# Nanobody variants against a putative Actinomycetes thioesterase

Target, a putative thioesterase from Actinomycetes: MKASLRPGLTAQLEYVVPAERTVPYLLPESEEFKALPPVLATGFLVGIVEWTCIRVLAGHLDDGEQTLGIHVDLSHEAPTPVGGLLTVQAELSNVDRRQLTFTVHAFDDAATVCRGSHRRAIIDTERFLARMSKRTAS

Starting nanobody, numbered sequentially along its chain: QLQLVESGGGLVQAGGSLRLSCTASGSLFTMGWFRQGPGKEREFVAVISLDTGKQYYVDSVKGRFTISRDNAKNTLYLQMNSLKSEDTAVYYCAARVGMWTPKYYWGKGTRVTVSS

Computed backbone of the complex, before any changes:
Amino acid sequence: MKASLRPGLTAQLEYVVPAERTVPYLLPESEEFKALPPVLATGFLVGIVEWTCIRVLAGHLDDGEQTLGIHVDLSHEAPTPVGGLLTVQAELSNVDRRQLTFTVHAFDDAATVCRGSHRRAIIDTERFLARMSKRTAS
Amino acid sequence: QLQLVESGGGLVQAGGSLRLSCTASGSLFTMGWFRQGPGKEREFVAVISLDTGKQYYVDSVKGRFTISRDNAKNTLYLQMNSLKSEDTAVYYCAARVGMWTPKYYWGKGTRVTVSS
């Protein structure tokens, strides 16, 4: 990781909710999910939060490094309808060796939607993939 | 203190066009348009990030509405073409003053009526 990877880095993502990111679409094989109301799914919200956190790190990782999500602690405090504009904000709050902690916040025009934290681990991609190959080569 | 003043609303026949304007007093980060139709909740229409120039639209207006800004005049525009009766609403200019401001500030609105 580069020396510029320090607490205080921030990013924002604006996202217009499509129908395909609502609860009925989260797990298409689930009849239970298909029956639920069509608002932004919590599972897709987690993905949008991860995306925002990845944006915080742009230009601050060494070549051959990536990050993977390792923890979420998020509320989903209000629904966002299809066509709603979600704004997601993230700040890098802690760097502990290869573990990164983000404070996150999201809102639409009507309400606060999400608050919490997310952690990501820095990996060396080539080394990570080599370890994964060992697991599958039995 | 941020003030937003909308103009350009009026009565127009279906298929017609209108151009809305919003003049802002102060430094802005994001500006956009929302609308509230009769008996409906307020809904997002279009937004432009003034830092990056990225534009976002609700699907129902894509290809018909265009958001733009004149930075020198601190003025936001919404060009509304191919208007439909479903577009009848009070249109509100909305803004955020900073990147990390979680709150929208609202104008008084301008009424658009689309007759069939």

All structures and effects on binding described here were inferred by computation, and none was observed in an experiment.

## CDR3 and the adjoining sheet

The first mutant, Y104K, was predicted to diminish binding greatly relative to the starting design, its parent. Binder Y104, in the CDR3 loop, had rested against D109 in a target loop. Lysine might in principle pair with that aspartate, but the mutant could not be placed reliably on the target. This suggested that the broad ring mattered more here than a complementary charge.

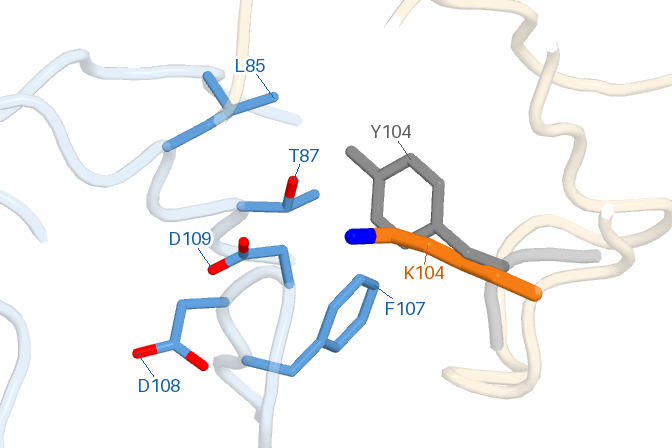
Binder edit Y104K, with the old side chain in gray, the new one in orange, and target L85, T87, F107, D108 and D109 in blue. Only one of the repeated predictions is pictured each time, with dashes for its possible hydrogen bonds; the text follows the consensus of the predictions, so the two can differ.

W100N was predicted to diminish binding sharply. In the parent, the tryptophan lay across target strand residues T10, A11, Q12 and Q89. Asparagine is far too small to cover the same surface, which may explain why no dependable complex emerged.

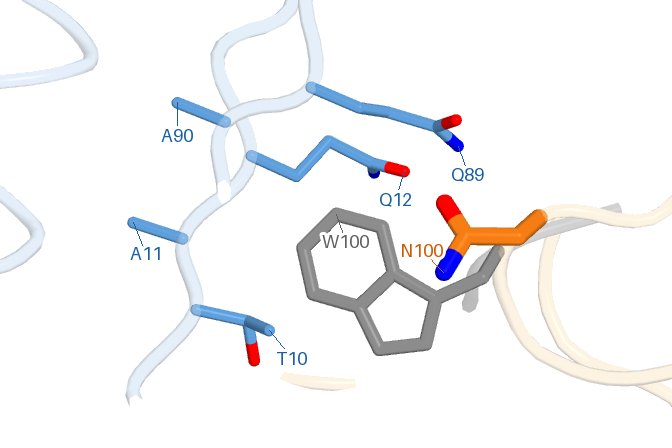
W100N laid onto the parent's pose, with target T10, A11, Q12, Q89 and A90.

With P102L, predicted binding diminished steeply. The proline had sat against target H105 and F107, whereas the leucine mutant's position was uncertain. Leucine is also nonpolar, so the loss probably reflected its greater bulk or the removal of proline's restraint on the loop backbone.

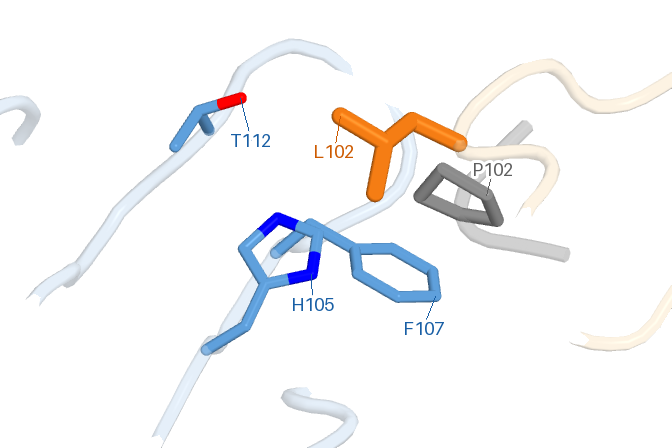
P102L superimposed on the parent's pose, with target H105, F107 and T112.

The edit Y56D was predicted to diminish binding by a wide margin. The tyrosine had leaned on target E14, and the mutant gave no trustworthy arrangement. Aspartate removed the ring and would have brought a negative charge near the glutamate, and either change could have been responsible.

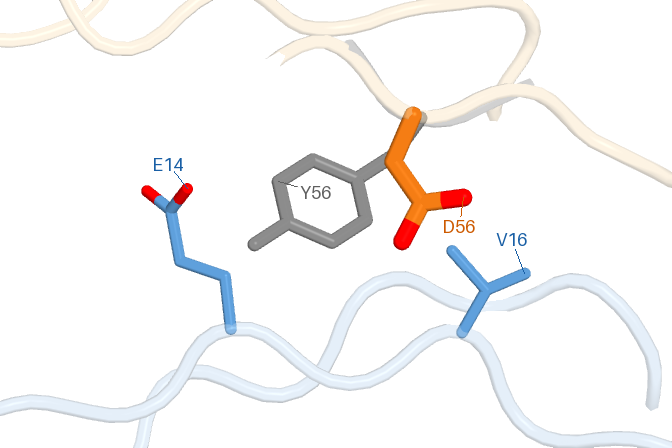
Y56D beside target E14 and V16.

Y104V greatly diminished predicted binding. The contact with target D109 gave way to an unresolved binding mode, as it had with lysine. Since neither a long charged chain nor a small hydrophobic one could stand in, the position seemed to need the size or shape of tyrosine.

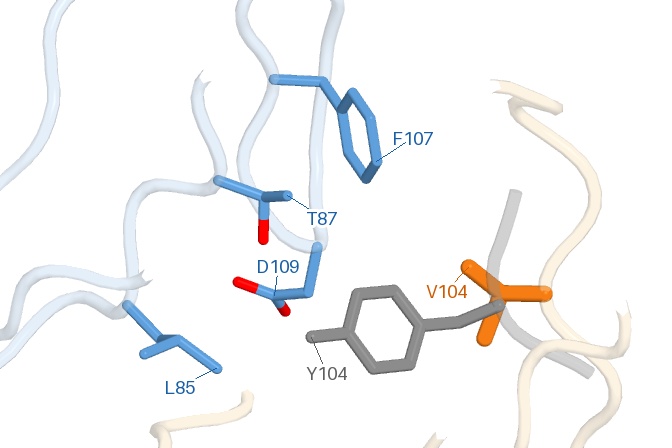
Y104V overlaid on the parent's pose, with target L85, T87, F107 and D109.

For M99E, the prediction was strongly diminished binding. The methionine had lain against target Q12 and made a backbone hydrogen bond with target Q89, while the mutant's contacts could not be assigned. An added acid may have been unwelcome at this spot, on a target face that already carried E14, D108 and D109.

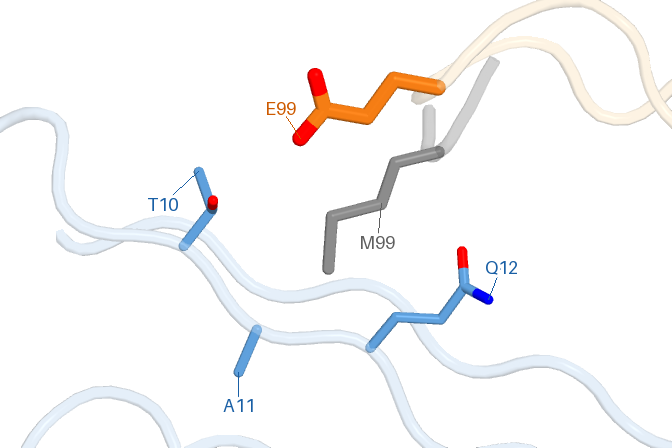
M99E near target T10, A11 and Q12.

M99L was also predicted to diminish binding heavily. Leucine kept the hydrophobic character, yet no reliable model retained the contacts with target Q12 and Q89. Hydrophobicity alone was apparently insufficient, and the shorter, branched side chain may have fitted poorly.

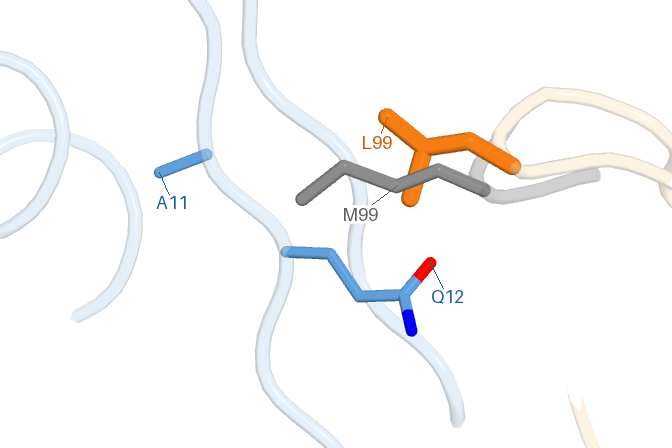
M99L next to target A11 and Q12.

The double mutant V47N and T101F was predicted to diminish binding severely. Binder V47 had made a nonpolar contact with target L85, while binder T101 only grazed target Q89 and F107. The mutant had no well-defined placement. A polar amide facing leucine or a bulky ring crowding CDR3 could each have been the cause, and the two edits were not separated.

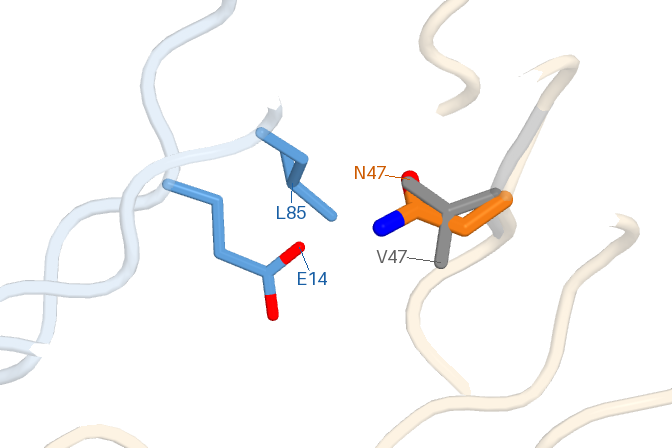
V47N laid onto the parent's pose, with target E14 and L85.

## CDR1 and CDR2

T30V was predicted to diminish binding, though less than the preceding edits. The threonine had only brushed target E14, and the mutant complex was too uncertain to interpret. Valine has a similar shape but no hydroxyl, so that group may have mattered, although so marginal a contact did not explain the result.

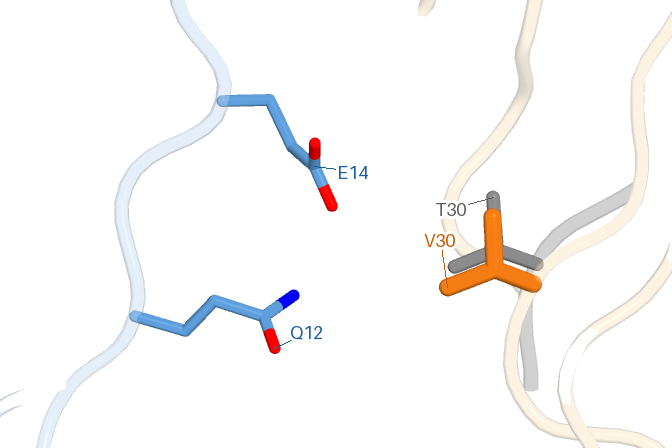
T30V with target Q12 and E14.

Predicted binding diminished with K54Q. The lysine had stood close to R55 on a target helix, and a neutral glutamine should have relieved the repulsion between them. Nevertheless, the mutant found no convincing position, an outcome the contacts did not account for. The starting design remained the parent.

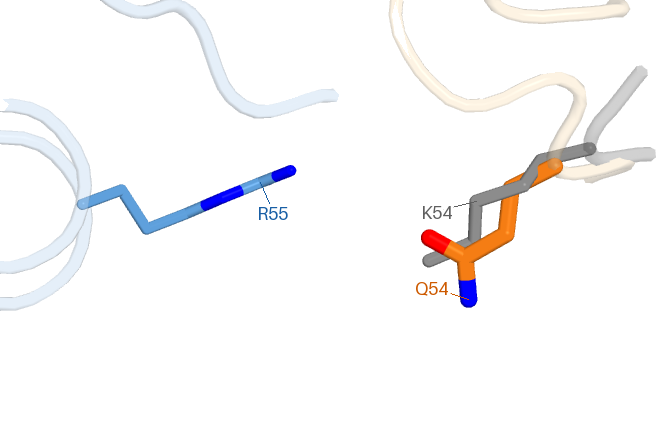
K54Q alongside target R55.

## CDR3 against the target strands

M99R was predicted to boost binding greatly, and this mutant became the parent. The arginine only skimmed target Q12 and Q89, without methionine's packing or backbone hydrogen bond, while binder Y104 gained a contact with target F107. The local contacts therefore did not explain the gain. A long, positive side chain may have suited this acidic face or let the loop settle differently, which would be consistent with the poor showing of glutamate and leucine.

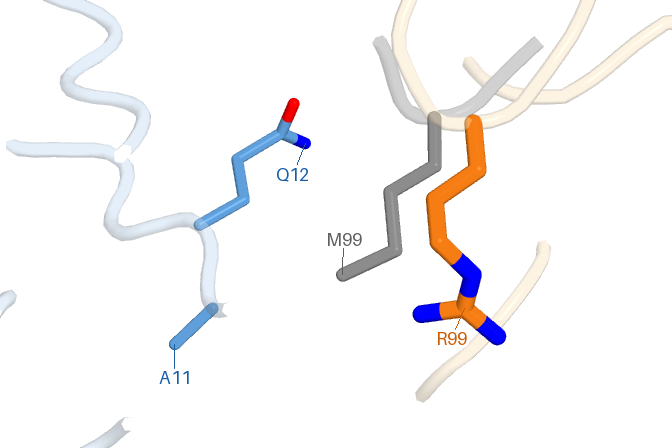
M99R near target A11 and Q12.

Together, R96S and Y104S were predicted to diminish binding sharply. Binder R96 had formed a hydrogen bond with target Q12 and a salt bridge with target E14, and had lain against target F107. Binder Y104 had touched target F107 and D109. With two short serines, no credible complex was obtained. The earlier edits at position 104 made the lost tyrosine a likely contributor, but the share due to R96S was unknown.

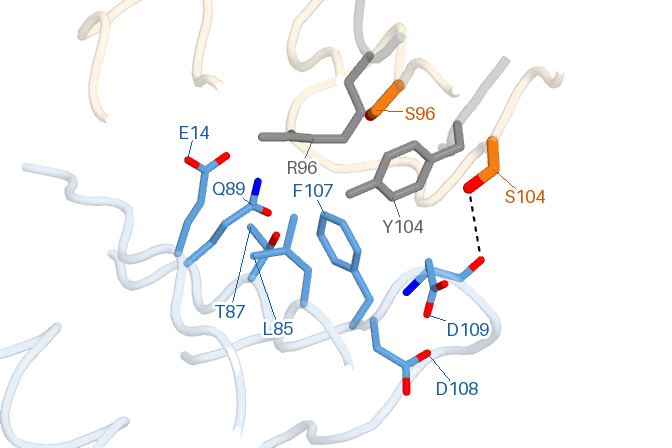
R96S and Y104S among target residues including E14, Q89, F107 and D109.

## Around target Q12, E14 and F107

The pair F29Y and S49N was predicted to boost binding, and both edits were carried forward with M99R. Where the phenylalanine had hardly reached target Q12, the tyrosine packed against it and formed a hydrogen bond. The serine had lacked a steady partner, whereas the longer asparagine made a hydrogen bond with target E14. Both edits plausibly brought polar groups within reach of the target strand, so neither could be credited alone.

Elsewhere, binder R99 gained a hydrogen bond with target T10 and a backbone hydrogen bond with target Q89. Binder R96 lost its polar links to target Q12 and E14, and binder W100 lost contact with target A11.

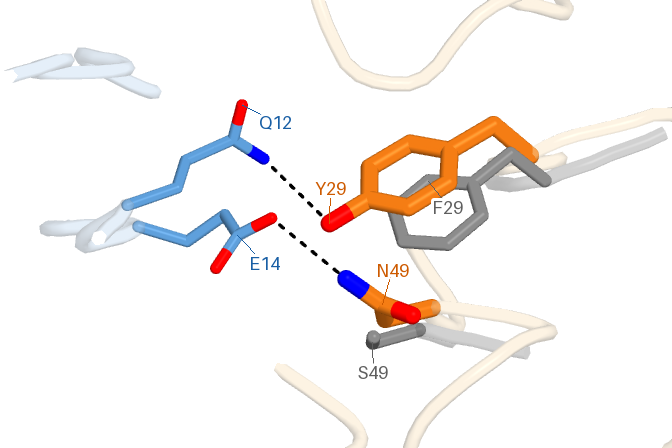
F29Y and S49N with target Q12 and E14.

Combining Y56N with R96I greatly diminished predicted binding. In this parent, binder Y56 covered target E14 and V16, but asparagine reached only V16. Isoleucine kept the arginine's contact with target F107. Binder V58 also came away from target G83, and binder R99 lost its hydrogen bond with target T10. As with Y56D, losing the ring may have been costly, although the charge removed at position 96 could also have mattered.

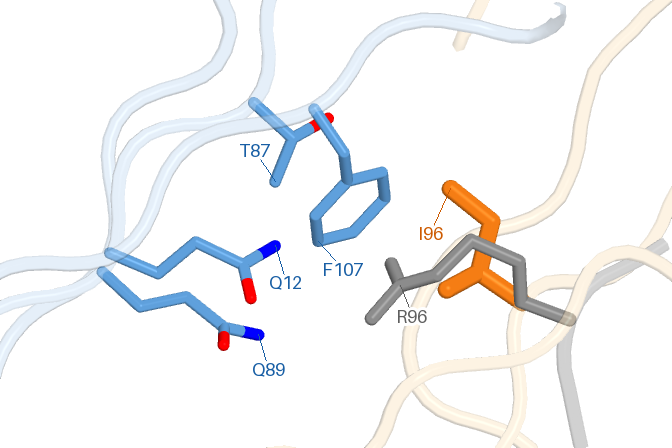
R96I with target Q12, T87, Q89 and F107.

The mutant carrying L28T and T30R was predicted to diminish binding steeply. Binder position 28 had no stable target contact before or after. The new R30 formed a salt bridge with target E14, which threonine had scarcely touched, but binder N49 lost its hydrogen bond to that same glutamate. The packing of binder Y29 on target Q12 and the bond from binder R99 to target T10 also disappeared. The arginine may have displaced a better set of interactions, though an effect of L28T on loop shape could not be excluded.

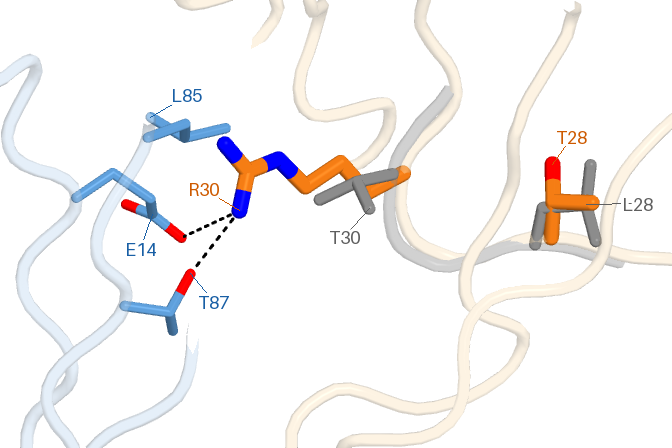
L28T and T30R with target E14, L85 and T87.

T101D was predicted to boost binding and was kept. The threonine had lightly touched target F107, and the aspartate made no lasting target contact, but binder R99 gained a backbone hydrogen bond with target Q12. The benefit was therefore probably indirect, perhaps arising from the conformation of CDR3.

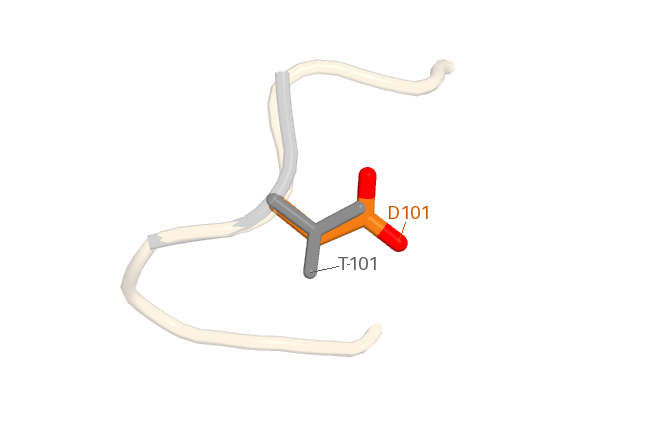
T101D, with no target residue close enough to be drawn.

## The interface as a whole

The best design overall carried F29Y, S49N, M99R and T101D. Together they were predicted to boost binding greatly over the start, and the interface was modelled with confidence.

Final nanobody: QLQLVESGGGLVQAGGSLRLSCTASGSLYTMGWFRQGPGKEREFVAVINLDTGKQYYVDSVKGRFTISRDNAKNTLYLQMNSLKSEDTAVYYCAARVGRWDPKYYWGKGTRVTVSS

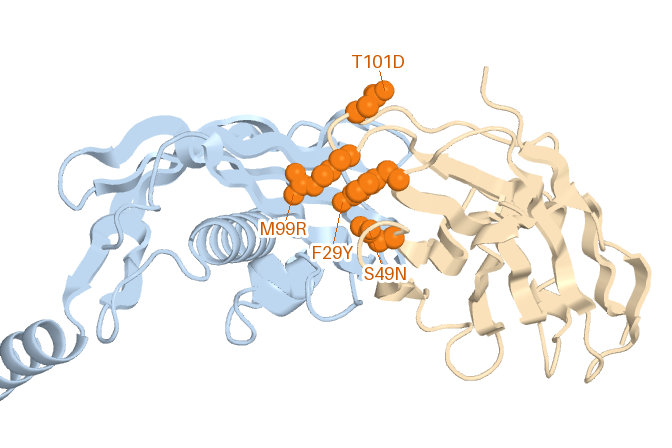
The whole final complex, with the target in pale blue, the binder in pale orange and the side chains that differ from the start as orange spheres.

Against this target, the predictions favored a CDR3 rich in rings: binder W100 over target T10 and Q89, P102 against target H105 and F107, and Y104 across target F107 and D109. At binder position 99 they preferred arginine to methionine, leucine or glutamate, and in the final model that residue bonded with target T10 and, through backbone hydrogen bonds, Q12 and Q89. Aspartate was favored over threonine at binder position 101, despite having no steady target partner.

Along target Q12 and E14, the predictions favored neutral hydrogen-bonding side chains, binder Y29 and N49 as a pair, with the ring of Y56 retained. Binder F44 and V47 supplied nonpolar contacts with target L85, while binder F34, W106 and the salt-bridging R42 surrounded target D109, although none of these five was edited alone.

The predictions disfavored the non-ring replacements tried at binder positions 56, 100, 102 and 104, as well as the seemingly mild T30V and K54Q. They also argued against judging an edit by charge pairing alone, since mutants that removed an apparent repulsion or added a salt bridge both had weaker predicted binding than their parents.